# Designing a minibinder for a DUF4351 domain-containing protein

The target is a DUF4351 domain-containing protein from Cyanophyceae.

Target sequence: MQPITLQENQAAIEARNLLARSQQELPSETSRAILEMVTTIMVYKFTQLSRAEVEAMLGISLQQTRVYQEAREDEAKLLILRQLTRRVGEVPESVRVQIDPLSITQLESLAEALLDFSNLSDLDAWLAQQGA

Starting binder: GKAQLRLLKRTQRFLIREFGKVIKMLKRKLGAAKAAGDDKNLEWKYARQLKLMQRKSKEMKKFMKKAIAEQAAQNAADAAAGIPN

Predicted complex (target, then binder):
Amino acid sequence: MQPITLQENQAAIEARNLLARSQQELPSETSRAILEMVTTIMVYKFTQLSRAEVEAMLGISLQQTRVYQEAREDEAKLLILRQLTRRVGEVPESVRVQIDPLSITQLESLAEALLDFSNLSDLDAWLAQQGA
Amino acid sequence: GKAQLRLLKRTQRFLIREFGKVIKMLKRKLGAAKAAGDDKNLEWKYARQLKLMQRKSKEMKKFMKKAIAEQAAQNAADAAAGIPN
Repeated sequence: MQPITLQENQAAIEARNLLARSQQELPSETSRAILEMVTTIMVYKFTQLSRAEVEAMLGISLQQTRVYQEAREDEAKLLILRQLTRRVGEVPESVRVQIDPLSITQLESLAEALLDFSNLSDLDAWLAQQGA
Repeated sequence: GKAQLRLLKRTQRFLIREFGKVIKMLKRKLGAAKAAGDDKNLEWKYARQLKLMQRKSKEMKKFMKKAIAEQAAQNAADAAAGIPN
């Protein structure tokens, strides 16, 4: 169980109420946009909570939302960048910019390939193969 | 109706407040990561998340302002036509 503050709990309750009311009372296009904006806030606010816990808190499904997928990709990128740092040293900003647009499939491939990297040139060569 | 307009305004206040809190939190985390100076990858993550949240906050403000204006215009049109709000 991960504790949340009183203020965080109150915000989650308000979010849940707003989402439910929006679905009932507003045009579907508007309620969908509000859903995306509220979930964006909650996903980045409650980084200590699992997907299921956030879903339960808000009364929604996050699995197919763009914001949830973006958050997952960001965590994968951080993990991969830390592993790259151990393998090839500090990764320059110009190279980090090239990792930024990679898909989850490409990130998974990089996670496997980096096990064989010895230097930054190996990373540069791998990136060149991605066509990015 | 008036209920829809009240809901939109309440939603706008919530979103402005909560986006502001997340942006402030990310600024603190980025500042702390820079001050520590021992994990450039973490600095990259927080800087990127901050930029993203600032952009999404700007987009939210534009969307909510437009949605509120459109609902208010619809309410006014309904009132002029004798339709209950």

Every structure and binding effect described here is a computed prediction, and none has been measured.

## Leucine 15 to tyrosine, asparagine 41 to serine

Is this candidate a poorer binder than the starting sequence?

Result: No, it is predicted to be equivalent, and neither mutation is kept. In the binder's first helix, Tyr15 holds target Met37 but loses Val38. In the second, the short Ser41 gives up hydrogen bonds to target Leu81, Thr85 and Arg96. New packing elsewhere may compensate.

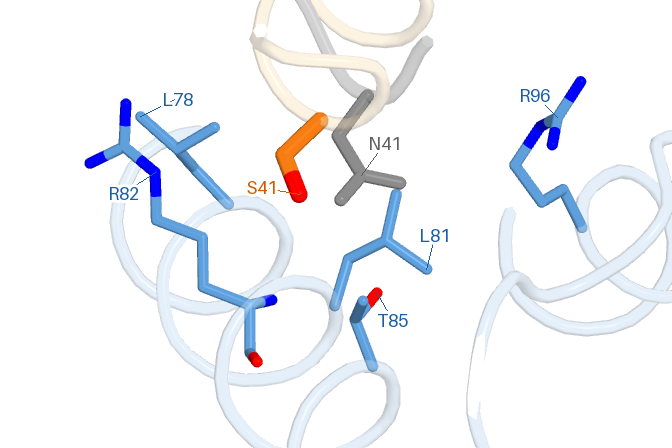
Asparagine 41 to serine near target Leu81, Thr85 and Arg96, with the old side chain gray, the new one orange and target residues blue. Throughout, dashed lines are the polar contacts of just the one model drawn; only those that persist from model to model count as bonds in the text.

## Leucine 52 to arginine

After this second-helix mutation, how well does the binder bind?

Result: Better than before, the prediction says. Leu52 only grazes target Tyr44 and Glu70, whereas arginine hydrogen-bonds to Tyr44 and forms a salt bridge with Asp74. A long, positive side chain appears to suit this acidic patch. This candidate becomes the parent sequence.

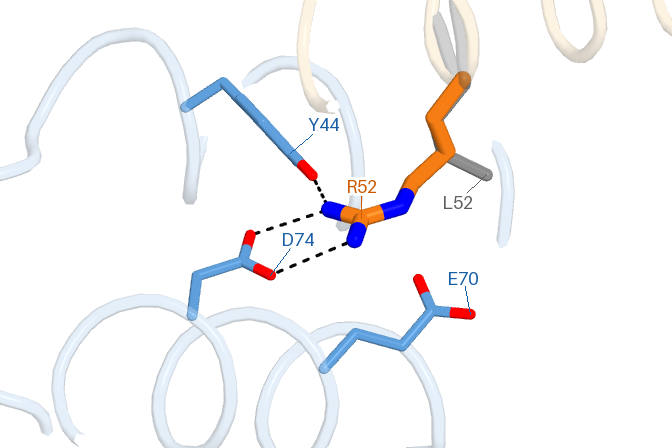
Leucine 52 to arginine, with target Tyr44, Glu70 and Asp74.

## Glutamine 4 to lysine

Would lysine near the binder's N-terminus tighten or loosen its grip?

Result: Neither is expected. Both side chains rest against target Leu26, and the added charge finds no partner. Gln4 stays.

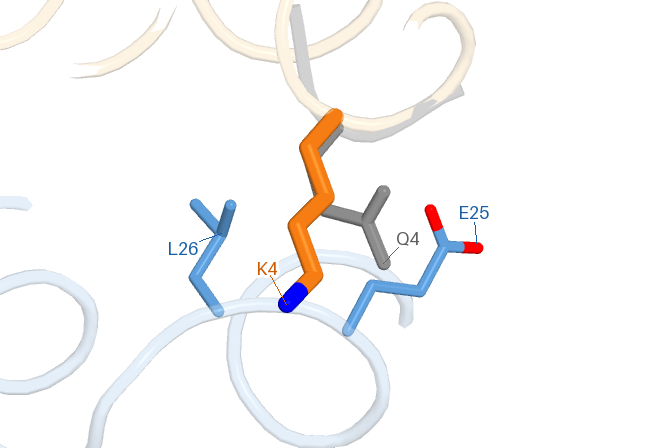
Glutamine 4 to lysine, with target Glu25 and Leu26.

## Asparagine 41 to phenylalanine, methionine 53 to isoleucine

Is this variant a poorer binder than the parent sequence?

Result: Yes, a poorer one by prediction, so it is dropped. Phe41 replaces hydrogen bonds with packing against target Leu78, Leu81, Arg82 and Thr85. Ile53, in the second helix, trades target Thr40 for Ile41. Either mutation could be responsible.

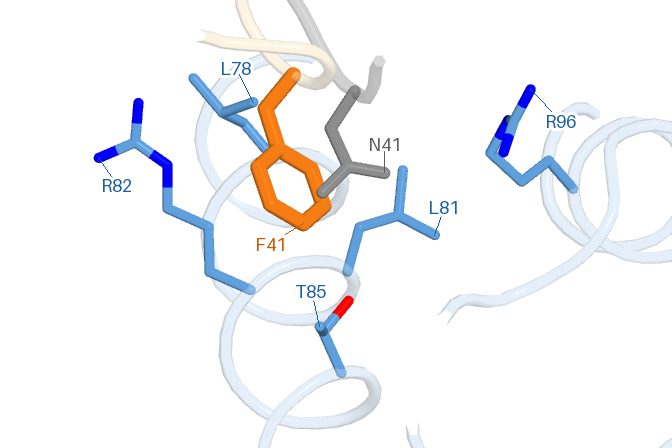
Asparagine 41 to phenylalanine, with target Leu81, Thr85 and Arg96.

## Leucine 15 to glutamine, methionine 53 to glutamine

With both glutamines in place, how well does the binder bind?

Result: It is predicted to bind better. Gln15 keeps target Met37 but loses Val38. Gln53 leaves target Thr40 and adds a hydrogen bond to its packing on Tyr44. That bond plausibly helps, though neither mutation is tested alone. Both enter the parent sequence, joining Arg52.

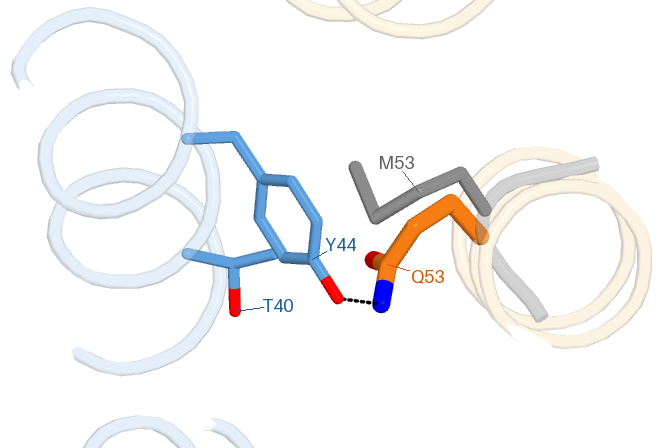
Methionine 53 to glutamine, with target Thr40 and Tyr44.

## Phenylalanine 19 to tyrosine, arginine 52 to tyrosine

Would two tyrosines tighten or loosen the grip?

Result: Loosen it greatly, in the model, and both are discarded. Tyr19, in the first helix, keeps the packing on target Met37, Thr40 and Ile41. Arg52 by now bridges both target Glu70 and Asp74, while neutral Tyr52 reaches only Glu70. Losing that charge is a likely cause, though the hydroxyl at 19 may also hurt.

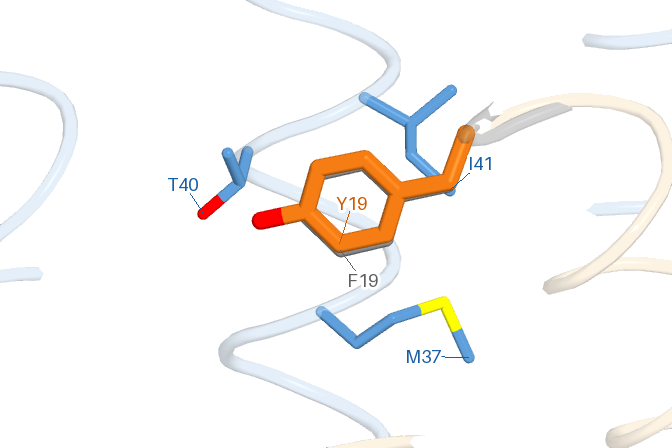
Phenylalanine 19 to tyrosine, with target Met37, Thr40 and Ile41.

## Leucine 7 to phenylalanine

Does a ring at this first-helix position make a poorer binder?

Result: No, an equivalent one is predicted. Phe7 keeps target Arg21 and Leu26, and exchanges Glu25 for Leu18 and Ser22. Binder Gln4 loses packing, which may offset the gain. Leu7 stays.

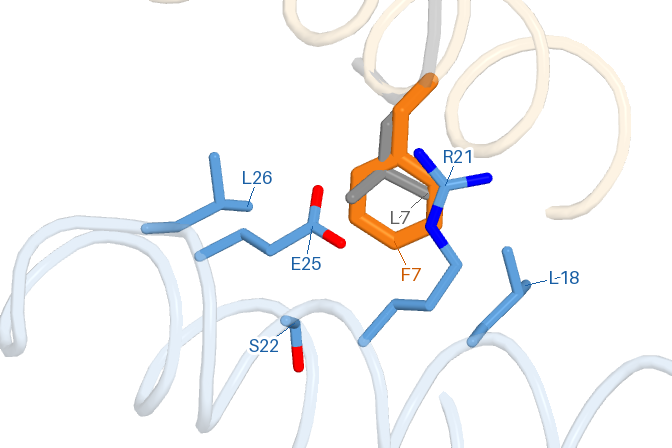
Leucine 7 to phenylalanine, with target Leu18, Arg21, Ser22 and Leu26.

## Arginine 10 to histidine, glutamate 18 to lysine

After these first-helix mutations, how well does the binder bind?

Result: Far less well, according to the prediction, so neither is kept. The binder shifts, placing His10 against target Ile41 and Lys18 against Met37. Arg10 no longer sits beside the like-charged target Arg21, but Glu18's salt bridge to target Lys45 is gone. The charge reversal may drive the shift, though it is not isolated.

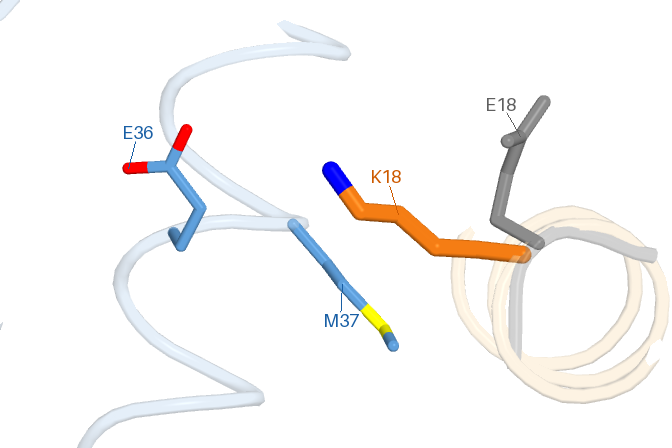
Glutamate 18 to lysine, with target Glu36 and Met37 and the old binder laid onto the new pose.

## Phenylalanine 63 to tyrosine

Would a hydroxyl late in the second helix tighten or loosen the grip?

Result: Likely neither, by prediction. Tyr63 still packs against target Thr30 and Ala33, gaining a hydrogen bond to Thr30 while losing Glu29. The exchange seems even, and Phe63 stays.

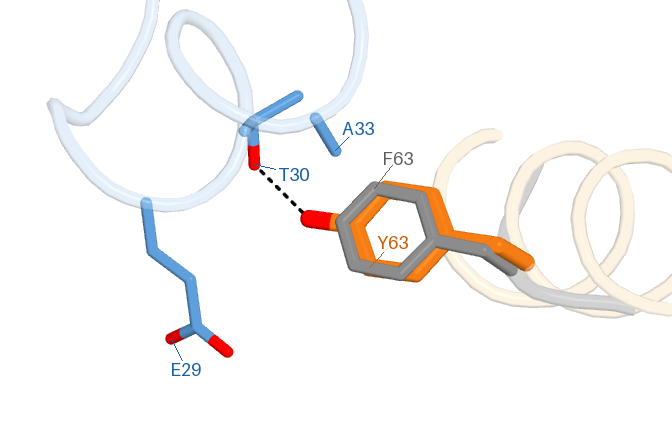
Phenylalanine 63 to tyrosine, with target Glu29, Thr30 and Ala33.

## Tryptophan 44 to phenylalanine

Is the binder poorer with a smaller ring in its second helix?

Result: No, the modelled binding is equivalent. Phe44 keeps target Arg96 and Asp100 and swaps Leu81 for Val97, so either ring apparently serves. Trp44 is retained.

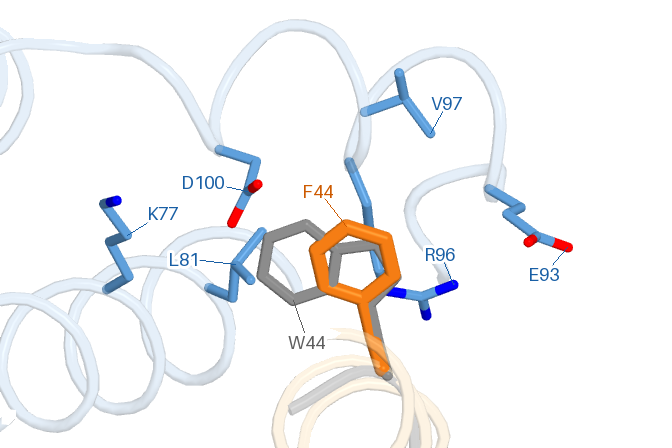
Tryptophan 44 to phenylalanine, with target Leu81, Arg96, Val97 and Asp100.

## Aspartate 39 to tyrosine, arginine 48 to asparagine

With these two charges removed, how well does the binder bind?

Result: Less well is the prediction, and the pair is rejected. In the binder's loop, Tyr39 loses the salt bridge to target Arg82 and finds no lasting contact. In the second helix, Asn48 replaces salt bridges to target Asp74 and Asp100 with a hydrogen bond to Asp100. Either loss could matter.

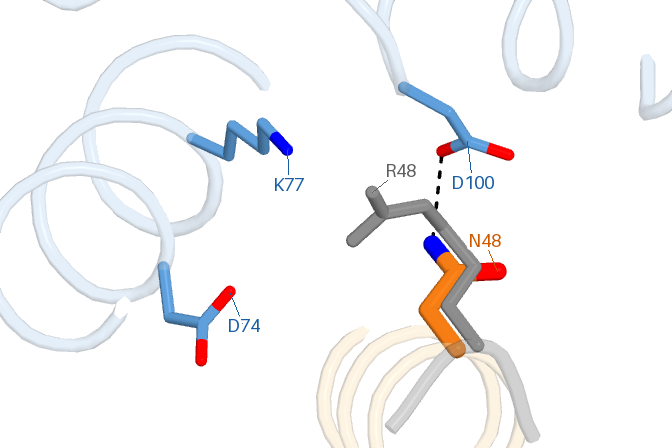
Arginine 48 to asparagine, with target Asp74, Lys77 and Asp100.

## Phenylalanine 63 to leucine

Would removing this ring tighten or loosen the grip?

Result: Neither, the model suggests. Leu63 keeps target Ala33 but loses Glu29 and Thr30. Since tyrosine is also tolerated, this end of the interface seems undemanding. The parent sequence stands.

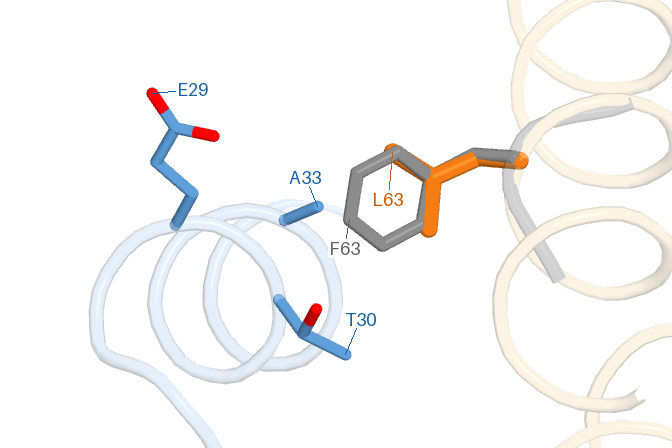
Phenylalanine 63 to leucine, with target Glu29, Thr30 and Ala33.

## Leucine 7 to isoleucine, phenylalanine 14 to alanine

Is this first-helix variant a poorer binder than the parent sequence?

Result: Yes, it is predicted to be far poorer and is discarded. Ile7 preserves leucine's contacts. Phe14 lies across target Glu14, Ala15, Leu18, Met37 and Ile41, and alanine's methyl group holds none of them. Emptying this largely hydrophobic site is the likelier cause.

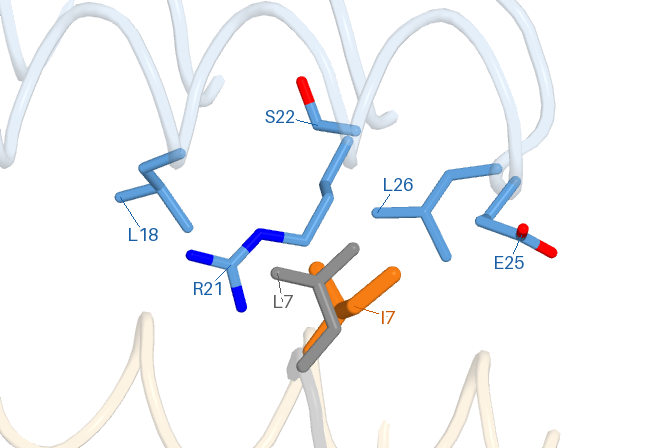
Leucine 7 to isoleucine, with target Arg21, Glu25 and Leu26.

## Aspartate 39 to glutamate, leucine 42 to glycine

After these mutations around the binder's loop, how well does it bind?

Result: Less well in the model, so neither is kept. Glu39 still bridges to target Arg82, and position 42 only brushes target Leu78 in either form. The contacts explain little, but glycine may destabilize the start of the second helix.

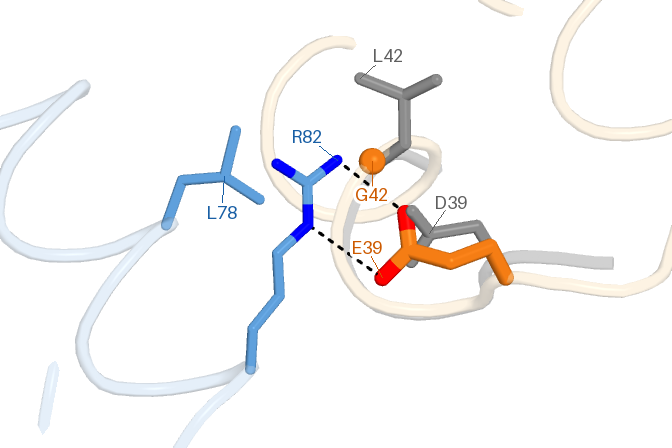
Aspartate 39 to glutamate and leucine 42 to glycine, with target Leu78 and Arg82.

## Leucine 7 to tyrosine, phenylalanine 14 to leucine

Would this pair tighten or loosen the grip?

Result: A large loosening is predicted, and the pair is dropped. Tyr7 packs like Phe7 and adds hydrogen bonds to the target backbone at Leu18 and Ser22. Leu14 keeps target Glu14 and Leu18 but loses Ala15, Met37 and Ile41. Taken with the alanine variant, this suggests position 14 needs a large ring.

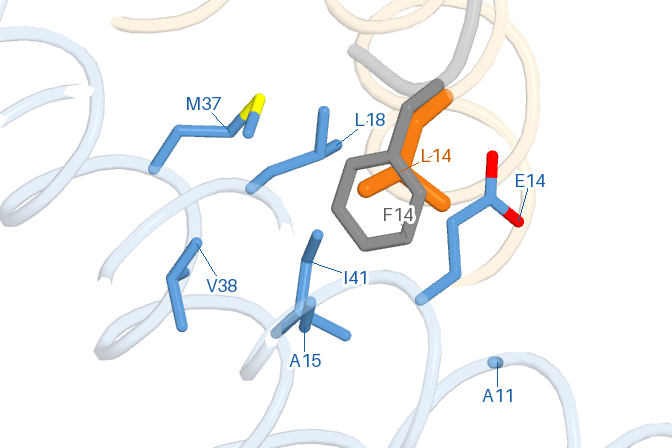
Phenylalanine 14 to leucine, with target Glu14, Ala15, Leu18, Met37 and Ile41.

## Leucine 7 to phenylalanine, arginine 52 to asparagine

Does this combination make a poorer binder?

Result: Yes, by prediction, and it is not adopted. Phe7 repeats its earlier contacts, while the short, neutral Asn52 loses target Tyr44, Glu70 and Asp74. Because Phe7 alone makes little difference, the evidence points to position 52.

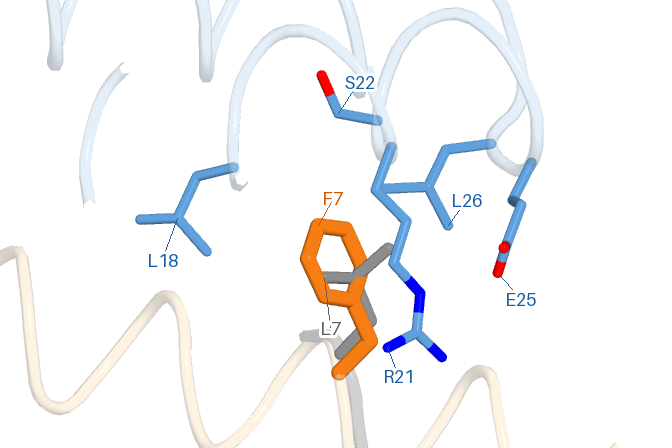
Leucine 7 to phenylalanine, with target Leu18, Arg21, Ser22 and Leu26.

## Asparagine 41 to glutamine, methionine 60 to phenylalanine

After these second-helix mutations, how well does the binder bind?

Result: Predicted binding falls, and both are discarded. Gln41 keeps the hydrogen bond to target Thr85 but loses those to Leu81 and Arg96. Phe60 keeps target Met37 and trades Ala33 and Ile34 for Glu36. The serine candidate loses those bonds without an overall penalty, so the rigid ring at 60 may be the problem.

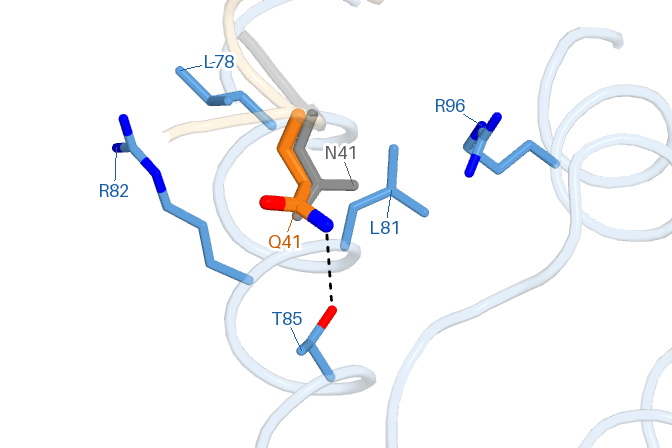
Asparagine 41 to glutamine, with target Leu81, Arg82, Thr85 and Arg96.

## Arginine 17 to lysine

Would lysine at this first-helix position tighten or loosen the grip?

Result: Neither is expected. Lys17 loses the salt bridge to target Glu14, but binder Arg10 takes it up, perhaps compensating. Arg17 stays.

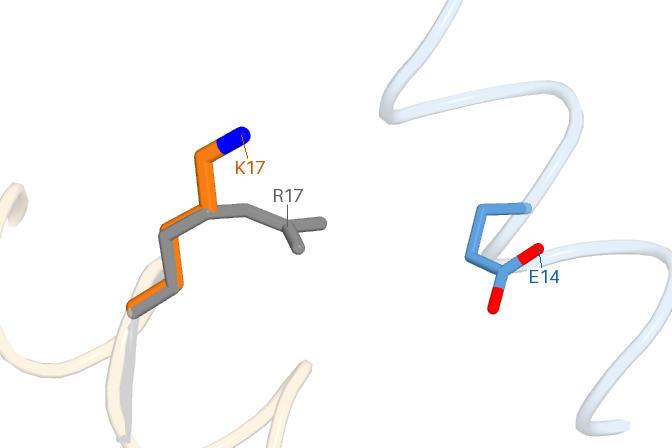
Arginine 17 to lysine, with target Glu14.

## What the target wants from a binder

The best design carries leucine 15 to glutamine, leucine 52 to arginine and methionine 53 to glutamine, and is predicted to bind better than the start.

Final binder: GKAQLRLLKRTQRFQIREFGKVIKMLKRKLGAAKAAGDDKNLEWKYARQLKRQQRKSKEMKKFMKKAIAEQAAQNAADAAAGIPN

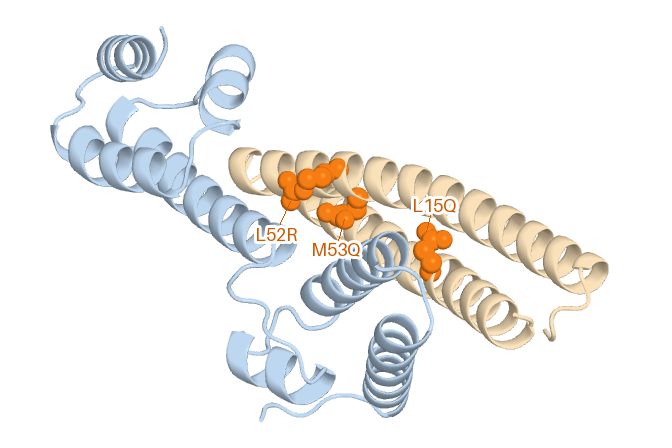
The final complex, with the target pale blue, the binder pale orange and side chains that differ from the start as orange spheres.

On the binder's first helix, the predictions favor phenylalanines at 14 and 19 against the target's hydrophobic surface around Met37 and Ile41, with Glu18 facing target Lys45. On the second, they favor long, positive side chains at 48 and 52 for target Glu70, Asp74 and Asp100, an aromatic ring at 44, and flexible Met60. The glutamines at 15 and 53 are favored as a pair, with Gln53 hydrogen-bonding to target Tyr44. Binder positions 4, 7, 17 and 63 each tolerate some substitution.

The predictions argue against shrinking binder Phe14, reversing the charge at 18, neutralizing 48 or 52, and placing glycine at 42. These cautions rest on paired mutations, and are best supported at 14 and 52.